The target is a glycosyltransferase from Bacillota.

Target sequence: MIFVTVGTHEQQFNRLLEKIDILKEQGVITEEVIAQIGYSDYQPRTFKYEKLLSFIEMNNYAAEADLIITHGGPASIFLAYSHNKIPVVVPRQKKYDEHIDNHQLIFAKRLANENKIILVEEIDELKSLLSNKDNLHDKYKSKGESNKVAFVERFEKEISSLIKS

Starting binder sequence: ELEEIFEELFELEKLSDKLSEKVKNVFDDLMIEFLELYEEDPDFDEDELRELVKLMIEVVKKFDFDF

The two are predicted to dock like this:
């Protein structure tokens, strides 16, 4: 099962939803797909969808999914991590009228540079990526050790500096 | 727990869309560090995760009230 989320922004994200329909019709995607489509007005033909999902529903789908595809909101990424999964992120972009600015794109690029997500900036990349899904799991298995104490101390120091300034 | 953290991150995402570019950049820096920590250690203590999210909320509120 593939779980797809597009967030709840007012702007349409039909670019992703339409591509998934095409890939299902072409047989590139053979798995069941379940999508949270938010306020996007495209109505998928080949897969199940809901406009909004509760946390319980989101969490259950994230746990069941072999792959998570998301617009890349922090909450969606956090959810994927809670199930030990690296999401495929198709960030919303201003040039496609999907967001008021490119912060999601820039944010996603920074995470991708650290190998924390699999970035799909242009939707046509999705076909080749999904044709070779086995390679996606190799990256997830190579996690490094965390330095919790140093991170917490650094994070708190940064916050204190920002609040005091 | 995870539901509470998820809901707060979800609300922060929606709120951040309305912030100035400078505040958005600060928020993005903090959020990236938070997500990188959790990806590397998903067993990280949930109470500490929640406190880190609360600190991010304080940053957003600080810049919102300062101009």

All the structures and binding outcomes here came from prediction, and none was measured.

Trial 1 introduced E3F and F34K. With these mutations in place, predicted binding fell sharply. In the starting design, the binder's E3 lay against the target's F55, and its F34 against the target's F78. The variant could not be placed reliably, so its contacts were unknown. Putting a charged lysine beside an aromatic ring may have been costly, though E3F could also have contributed.

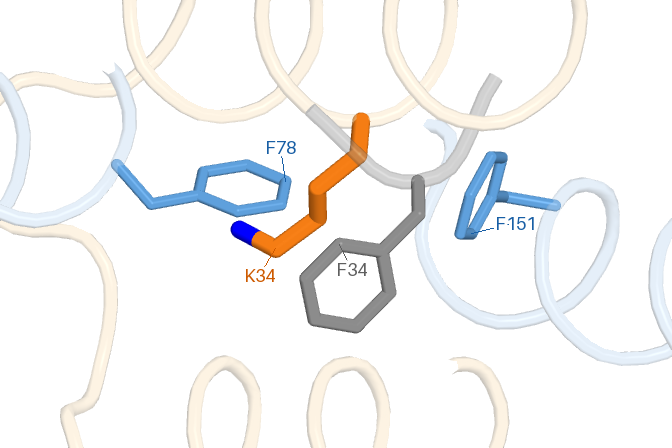
F34K near the target's F78 and F151, with the old side chain in gray, the new one in orange and target residues in blue. Here and below, any dashes link polar atoms that lie close in one sampled model; the text counts only contacts that most of the models share.

Trial 2 paired L9F with F34N. When both were present, the binder's modelled hold on the target loosened greatly. The binder's L9, in helix 1, had nestled against the target's A75 and F78, the same ring that the binder's F34 touched. Again no trustworthy complex emerged. A bulkier residue at 9 might have crowded this patch, while a polar one at 34 might have left it poorly covered.

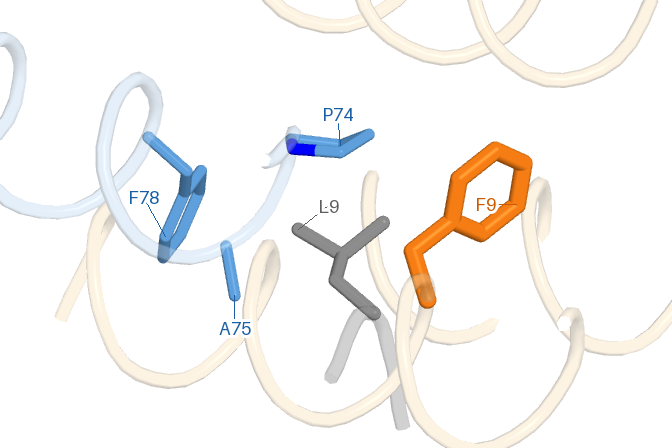
L9F, laid onto the earlier design's pose, with the target's P74, A75 and F78.

Trial 3 made E33Q and E36S in helix 2. The variant was predicted to bind more strongly than the starting design. Both binder glutamates had sat near target glutamates, E33 near E158 and E36 near E114. The new Q33 gave up a salt bridge to the target's R154 and moved from its F151 to its F155, while S36 formed a hydrogen bond with its E114. Relief from like-charge repulsion probably outweighed the lost bridge. Both mutations were kept, and this variant became the parent sequence.

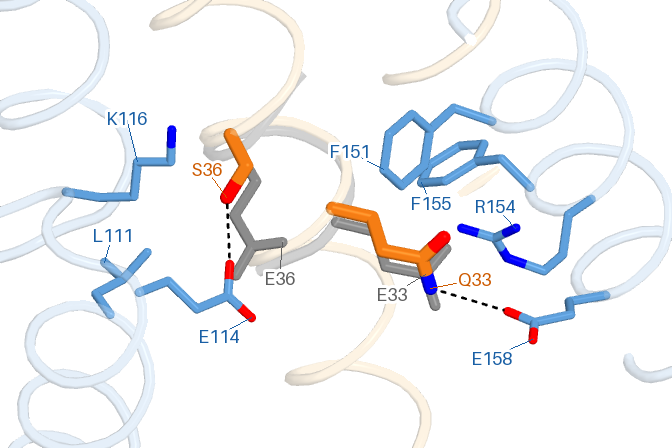
E33Q and E36S with the target's E114, K116, F151, R154, F155 and E158.

In trial 4, E39Y and V59L left the binder about equally good in the prediction. Tyrosine 39 still lay against the target's Y81 and K116, but exchanged the salt bridge to K116 and the contact with I86 for a contact with Y140. In helix 3, leucine 59 kept only the target's L162, where valine had also reached I159 and I163. Gains and losses may have balanced, and the parent sequence stayed as it was.

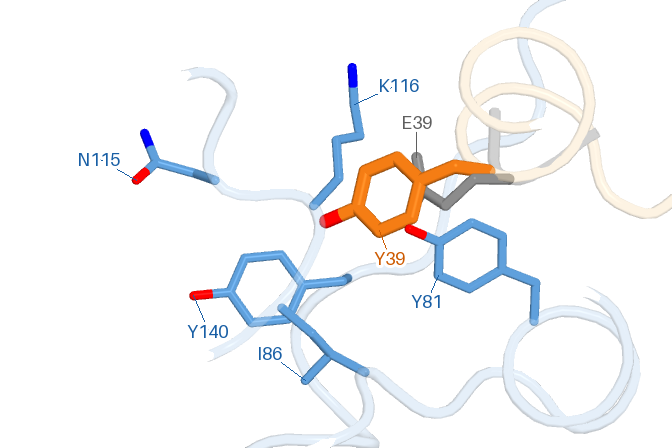
E39Y with the target's Y81, I86, K116 and Y140.

Trial 5 combined I32M and E48K, which, per the model, severely impaired recognition of the target. The binder's I32 had fitted against the target's F107, R110 and L111, whereas methionine lost F107 and reached toward E114. Helix 1 also shifted, with the binder's L2 and I5 leaving the target's F78. Lysine 48 gained a salt bridge to the target's E156, but that apparently could not offset the disturbed hydrophobic fit.

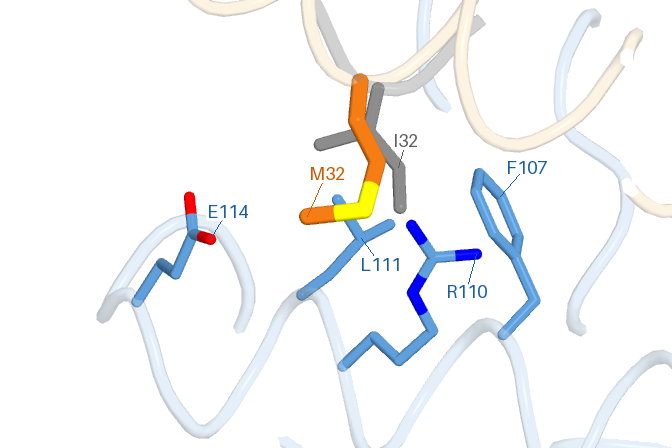
I32M with the target's F107, R110, L111 and E114.

Trial 6 tested I5H and L35Y. As far as predicted binding went, the pair was highly detrimental. The binder's I5 had touched the target's F78, and its L35 had occupied a hydrophobic hollow lined by the target's P74, I77, F78 and F107. The variant's position on the target was too uncertain to interpret. Tyrosine may have been the wrong shape for that hollow, and histidine a poor substitute for a greasy side chain.

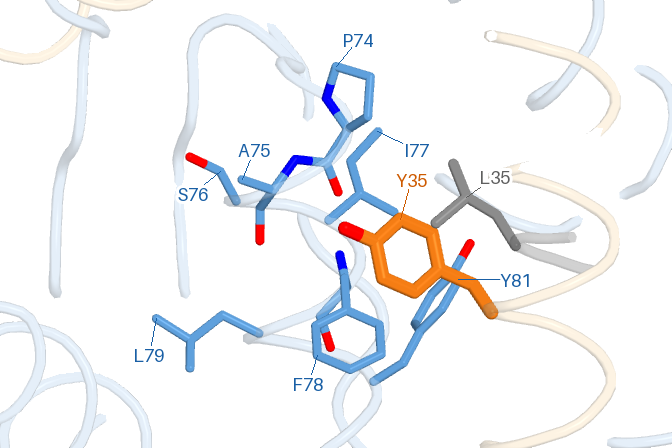
L35Y, laid onto the earlier design's pose, with the target's P74, I77, F78 and Y81.

Trial 7 brought in S16N and E48P. With them in place, computed binding dropped steeply. Serine 16 had only grazed the target's H103, and asparagine formed a hydrogen bond to it. Position 48 went from brushing the target's V152 to making no lasting contact. These small changes did not explain the result. Proline lacks the backbone NH that a helix normally uses, so it may have unsettled the binder's helix 3.

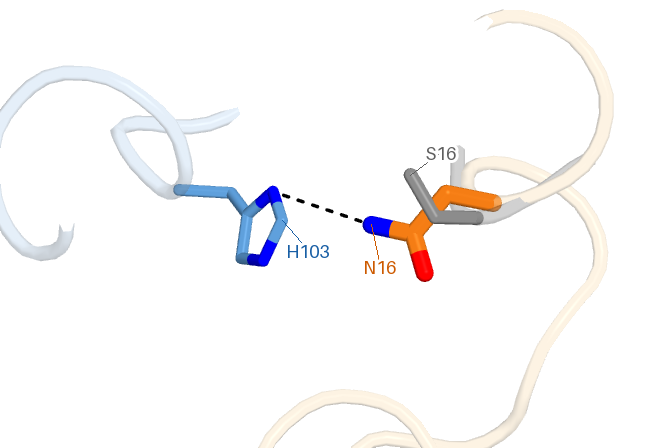
S16N with the target's H103.

Trial 8 made L37F and E51R. When both were present, the binder's hold was predicted to tighten. Leucine 37 had hardly reached the target, whereas the larger phenylalanine rested against its K148 and F151. Glutamate 51 had no stable partner, whereas arginine formed a salt bridge with the target's E156. Filling a gap and supplying a complementary charge were both plausible benefits, although their shares could not be separated. Both mutations joined the parent sequence.

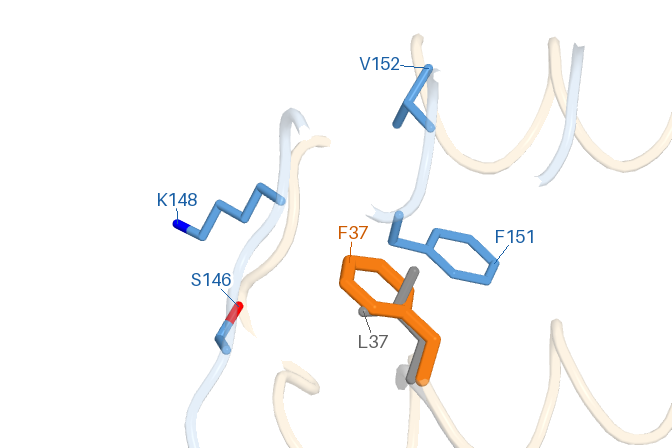
L37F with the target's S146, K148, F151 and V152.

Trial 9 introduced K24P and F34M, and the modelled variant bound less strongly than the parent sequence. The binder's K24 had formed a salt bridge with the target's D101 and leaned on its H103, and proline did neither. Methionine 34 touched the target's F155 in place of F78. Losing either the charge pair or the aromatic ring could have accounted for the decline.

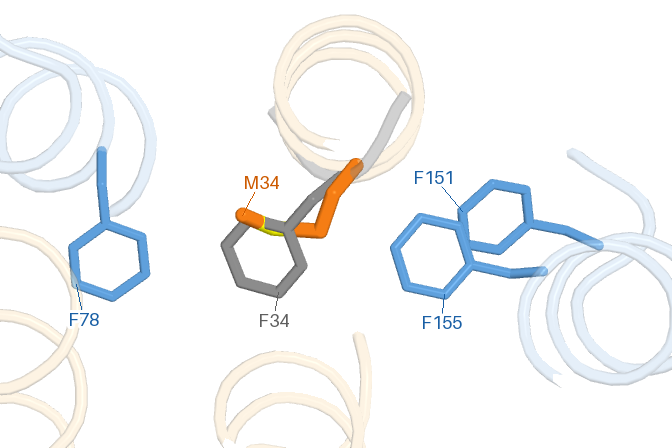
F34M with the target's F78, F151 and F155.

In trial 10, D28G and I32S left a much weaker binder in the prediction. The binder's D28 had hydrogen-bonded to the target's H103 and touched its F107, next to the patch covered by the binder's I32. No dependable arrangement was found for the variant. Shrinking both side chains probably stripped the cover from the target's F107, and glycine may also have softened helix 2.

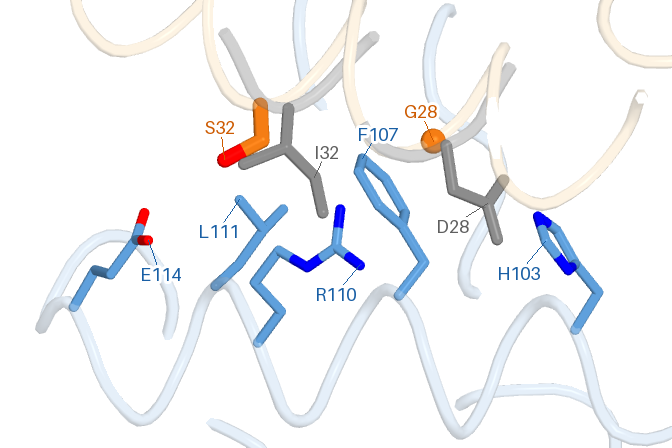
D28G and I32S with the target's H103, F107, R110 and L111.

Trial 11 paired L30N with F63W, which, per the model, badly impaired recognition. The binder's L30 had spanned the target's F155, E158, I159 and L162. Asparagine kept F155 and hydrogen-bonded to E158, but lost the two aliphatic partners. Tryptophan 63 stayed against the target's L162, as phenylalanine had, and added a hydrogen bond to its backbone. The likelier problem was the polar residue at 30, on a largely hydrophobic face of a target helix.

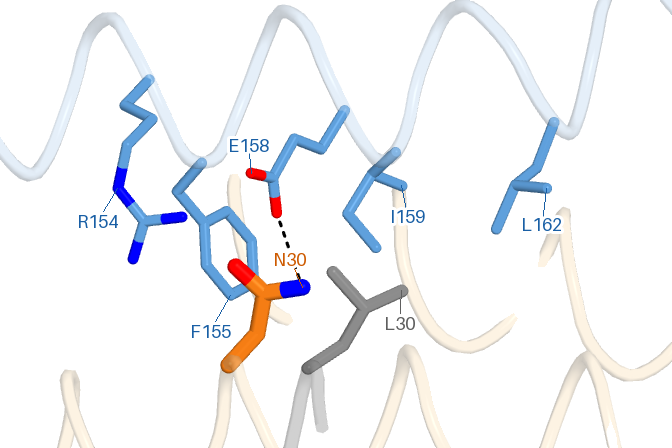
L30N with the target's F155, E158, I159 and L162.

Trial 12 tested F6M and L35I. For predicted binding, this combination was very harmful. Methionine 6 kept the target's F55 and L79 but traded A75 for F78. Isoleucine 35 lost the target's P74, I77 and F107, keeping F78 and picking up Y81 and L111. Helix 1 contacts rearranged as well. Both substitutions preserved hydrophobic character, which suggested that shape mattered at one or both positions.

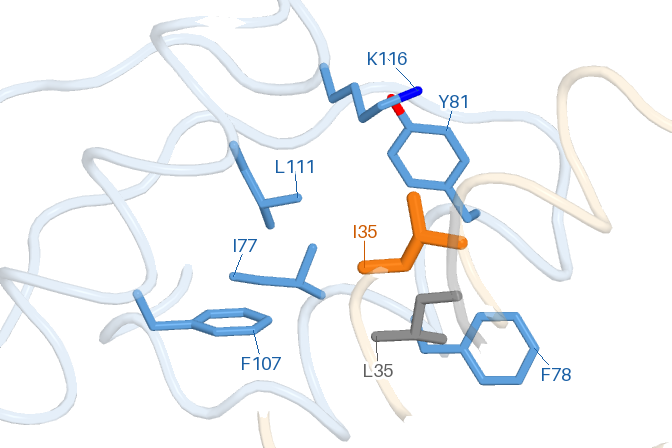
L35I, with the old binder laid onto the new pose, among the target's I77, F78, Y81, F107 and L111.

Trial 13 combined F10I and F63W. With these in place, predicted binding stayed about level. Isoleucine 10 touched the target's A75 instead of T8, and tryptophan 63 remained on the target's L162. Both positions seemed able to accept another hydrophobic residue, which strengthened the suspicion that L30N had caused the loss in trial 11. The parent sequence was retained.

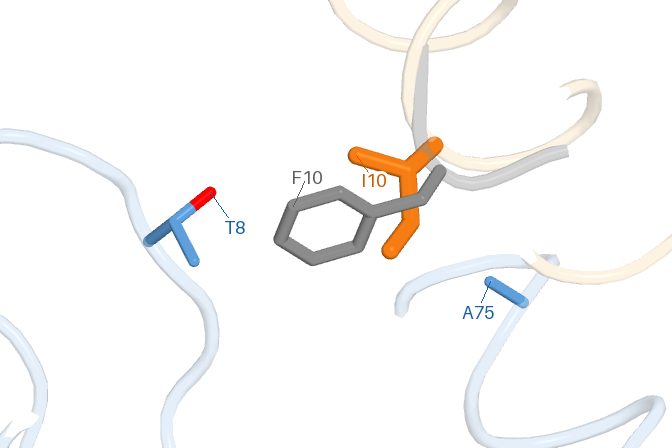
F10I with the target's T8 and A75.

Trial 14 made E13D and L35I. When both were present, the computed hold on the target loosened considerably. The binder's E13 had hydrogen-bonded to the target's H71 and Q104, but the shorter aspartate bonded to the backbone of its A75 instead. Isoleucine 35 again lost the target's P74 and F107. That repeated loss hinted that isoleucine, which branches closer to the backbone than leucine, fitted the hollow poorly, although L35I was never tested alone.

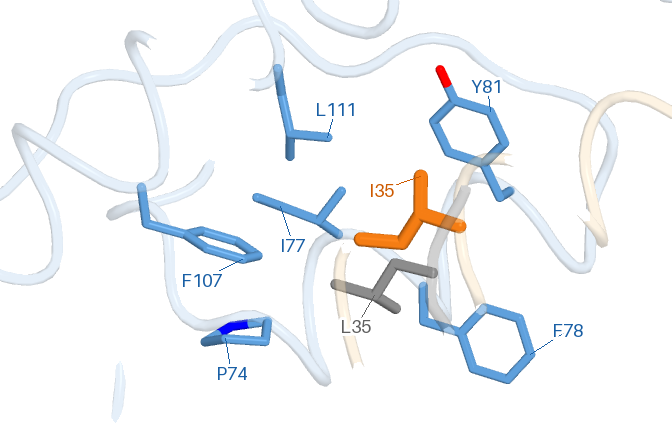
L35I with the target's P74, I77, F78, Y81, F107 and L111.

Trial 15 introduced I32Q and F63Y. The variant was predicted to bind far less strongly than the parent sequence. Glutamine 32 gained hydrogen bonds to the target's R110 and E114 but let go of its F107. Tyrosine 63 kept the target's L162 and added hydrogen bonds to that residue's backbone and to S165. As with I32M, the binder's L2 and I5 slipped off the target's F78. Extra polar contacts seemed a poor replacement for isoleucine's compact fit.

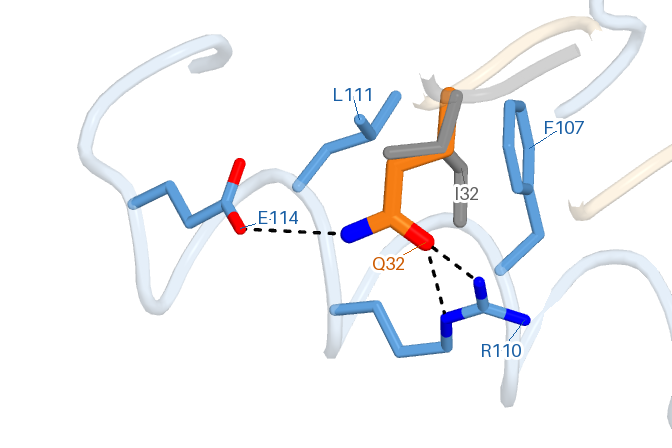
I32Q with the target's F107, R110, L111 and E114.

In trial 16, L2K and D41N produced a stronger predicted binder. Lysine 2 kept leucine's contacts with the target's F78 and S82, extended to F55, and hydrogen-bonded to N59, S82 and H83. Its long carbon chain and charged tip plausibly suited this mixed surface. In the binder's loop, N41 gave up a salt bridge to the target's K148 but still touched it and hydrogen-bonded to S146, while the binder's D43 took over the bridge. Both mutations were carried into the parent sequence.

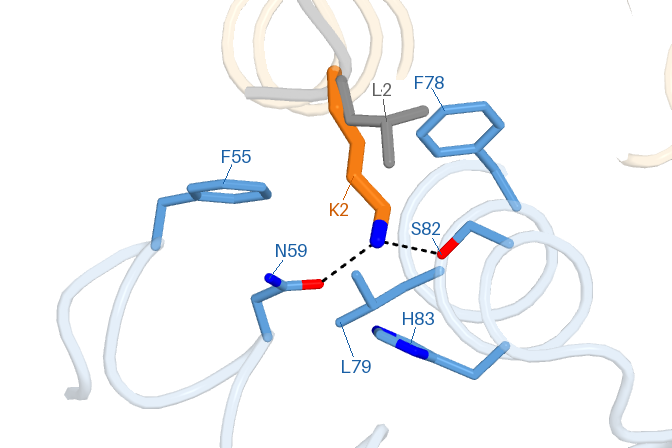
L2K with the target's F55, N59, F78, S82 and H83.

Trial 17 paired E39Y with E40D, which, per the model, left recognition essentially intact. Tyrosine 39 lost glutamate's salt bridge to the target's K116, but kept the surrounding contacts and hydrogen-bonded to the backbone of Y140. Aspartate 40 preserved its own bridge to the target's K116, while losing a hydrogen bond to S146 and approaching the like-charged E145. This region appeared tolerant, as in trial 4, and neither mutation was kept.

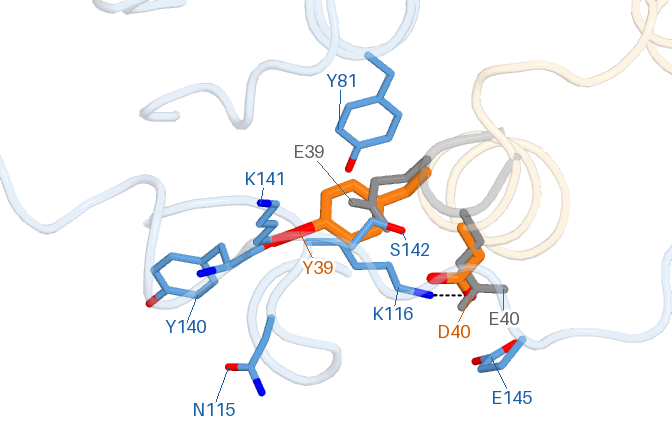
E39Y and E40D with the target's Y81, K116, Y140, S142 and E145.

Trial 18 tested F6G and E40P. In terms of modelled binding, the pair was strongly detrimental. The binder's F6 had filled a space among the target's F55, A75, F78 and L79, which glycine scarcely reached, and the binder's K2 lost contacts nearby. Proline 40 lay against the target's K143 and G144, without the earlier bonds to K116 and S146. The mutations probably removed both a hydrophobic anchor and a polar tether.

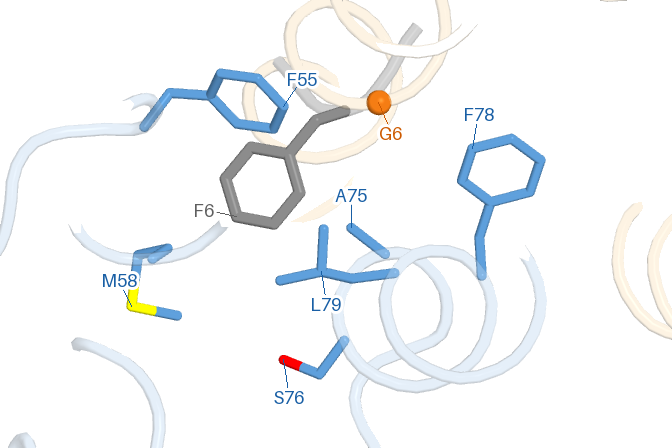
F6G with the target's F55, A75, F78 and L79.

Trial 19 combined F34W and E40D. With them in place, predicted binding fell a long way. In this parent sequence F34 only skimmed the target's F151 and F155. Tryptophan pressed against the target's F78 and F155, while the binder's K2 and I5 lost F78. Aspartate 40 kept the bridge to the target's K116 but not the bond to S146. Since E40D had been tolerated in trial 17, the larger ring was the likelier cause, perhaps by displacing helix 1.

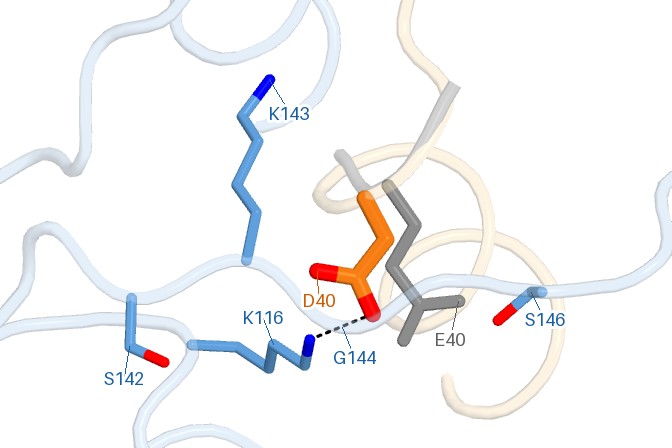
E40D with the target's K116, G144 and S146.

The best design overall came from trial 16 and carried L2K, E33Q, E36S, L37F, D41N and E51R. It had a confidently modelled interface and was predicted to bind far better than the starting design.

Final binder sequence: EKEEIFEELFELEKLSDKLSEKVKNVFDDLMIQFLSFYEENPDFDEDELRRLVKLMIEVVKKFDFDF

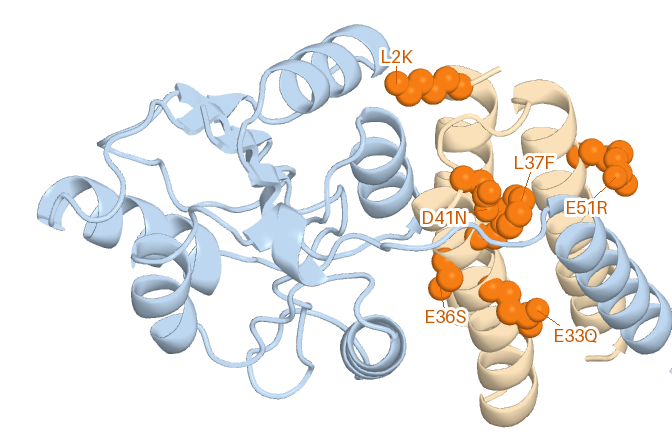
The whole final complex, with the target in pale blue, the binder in pale orange and the side chains that differ from the start as orange spheres.

Against this target, the predictions favor a closely fitted hydrophobic center. The binder's I5, F6 and L9 gather around the target's F78, its L35 fills the hollow by P74 and F107, and its I32 covers F107 and L111. On the target helix running from F151 to I163, they favor leucine at binder position 30 and an aromatic ring at 37, supported by the hydrophobic face of helix 3. Phenylalanine at 34 also looks worth keeping despite its light contact, as every variant that replaced it fared worse. Because mutations came in pairs, these individual preferences remain inferences.

Around that center, the predictions favor polar side chains matched to their neighbors: neutral residues at binder positions 33 and 36 beside the target's E158 and E114, arginine at 51 facing E156, lysine at 2 reaching N59 and H83, and asparagine at 41 beside S146. The binder's E13 and K24 seem worth preserving for their links to the target's Q104 and D101, while positions 10, 39 and 63 appear more forgiving. The changes to avoid are glycine or proline in the helices, reshaping the side chains at 32 and 35, and trading hydrophobic fit for extra hydrogen bonds.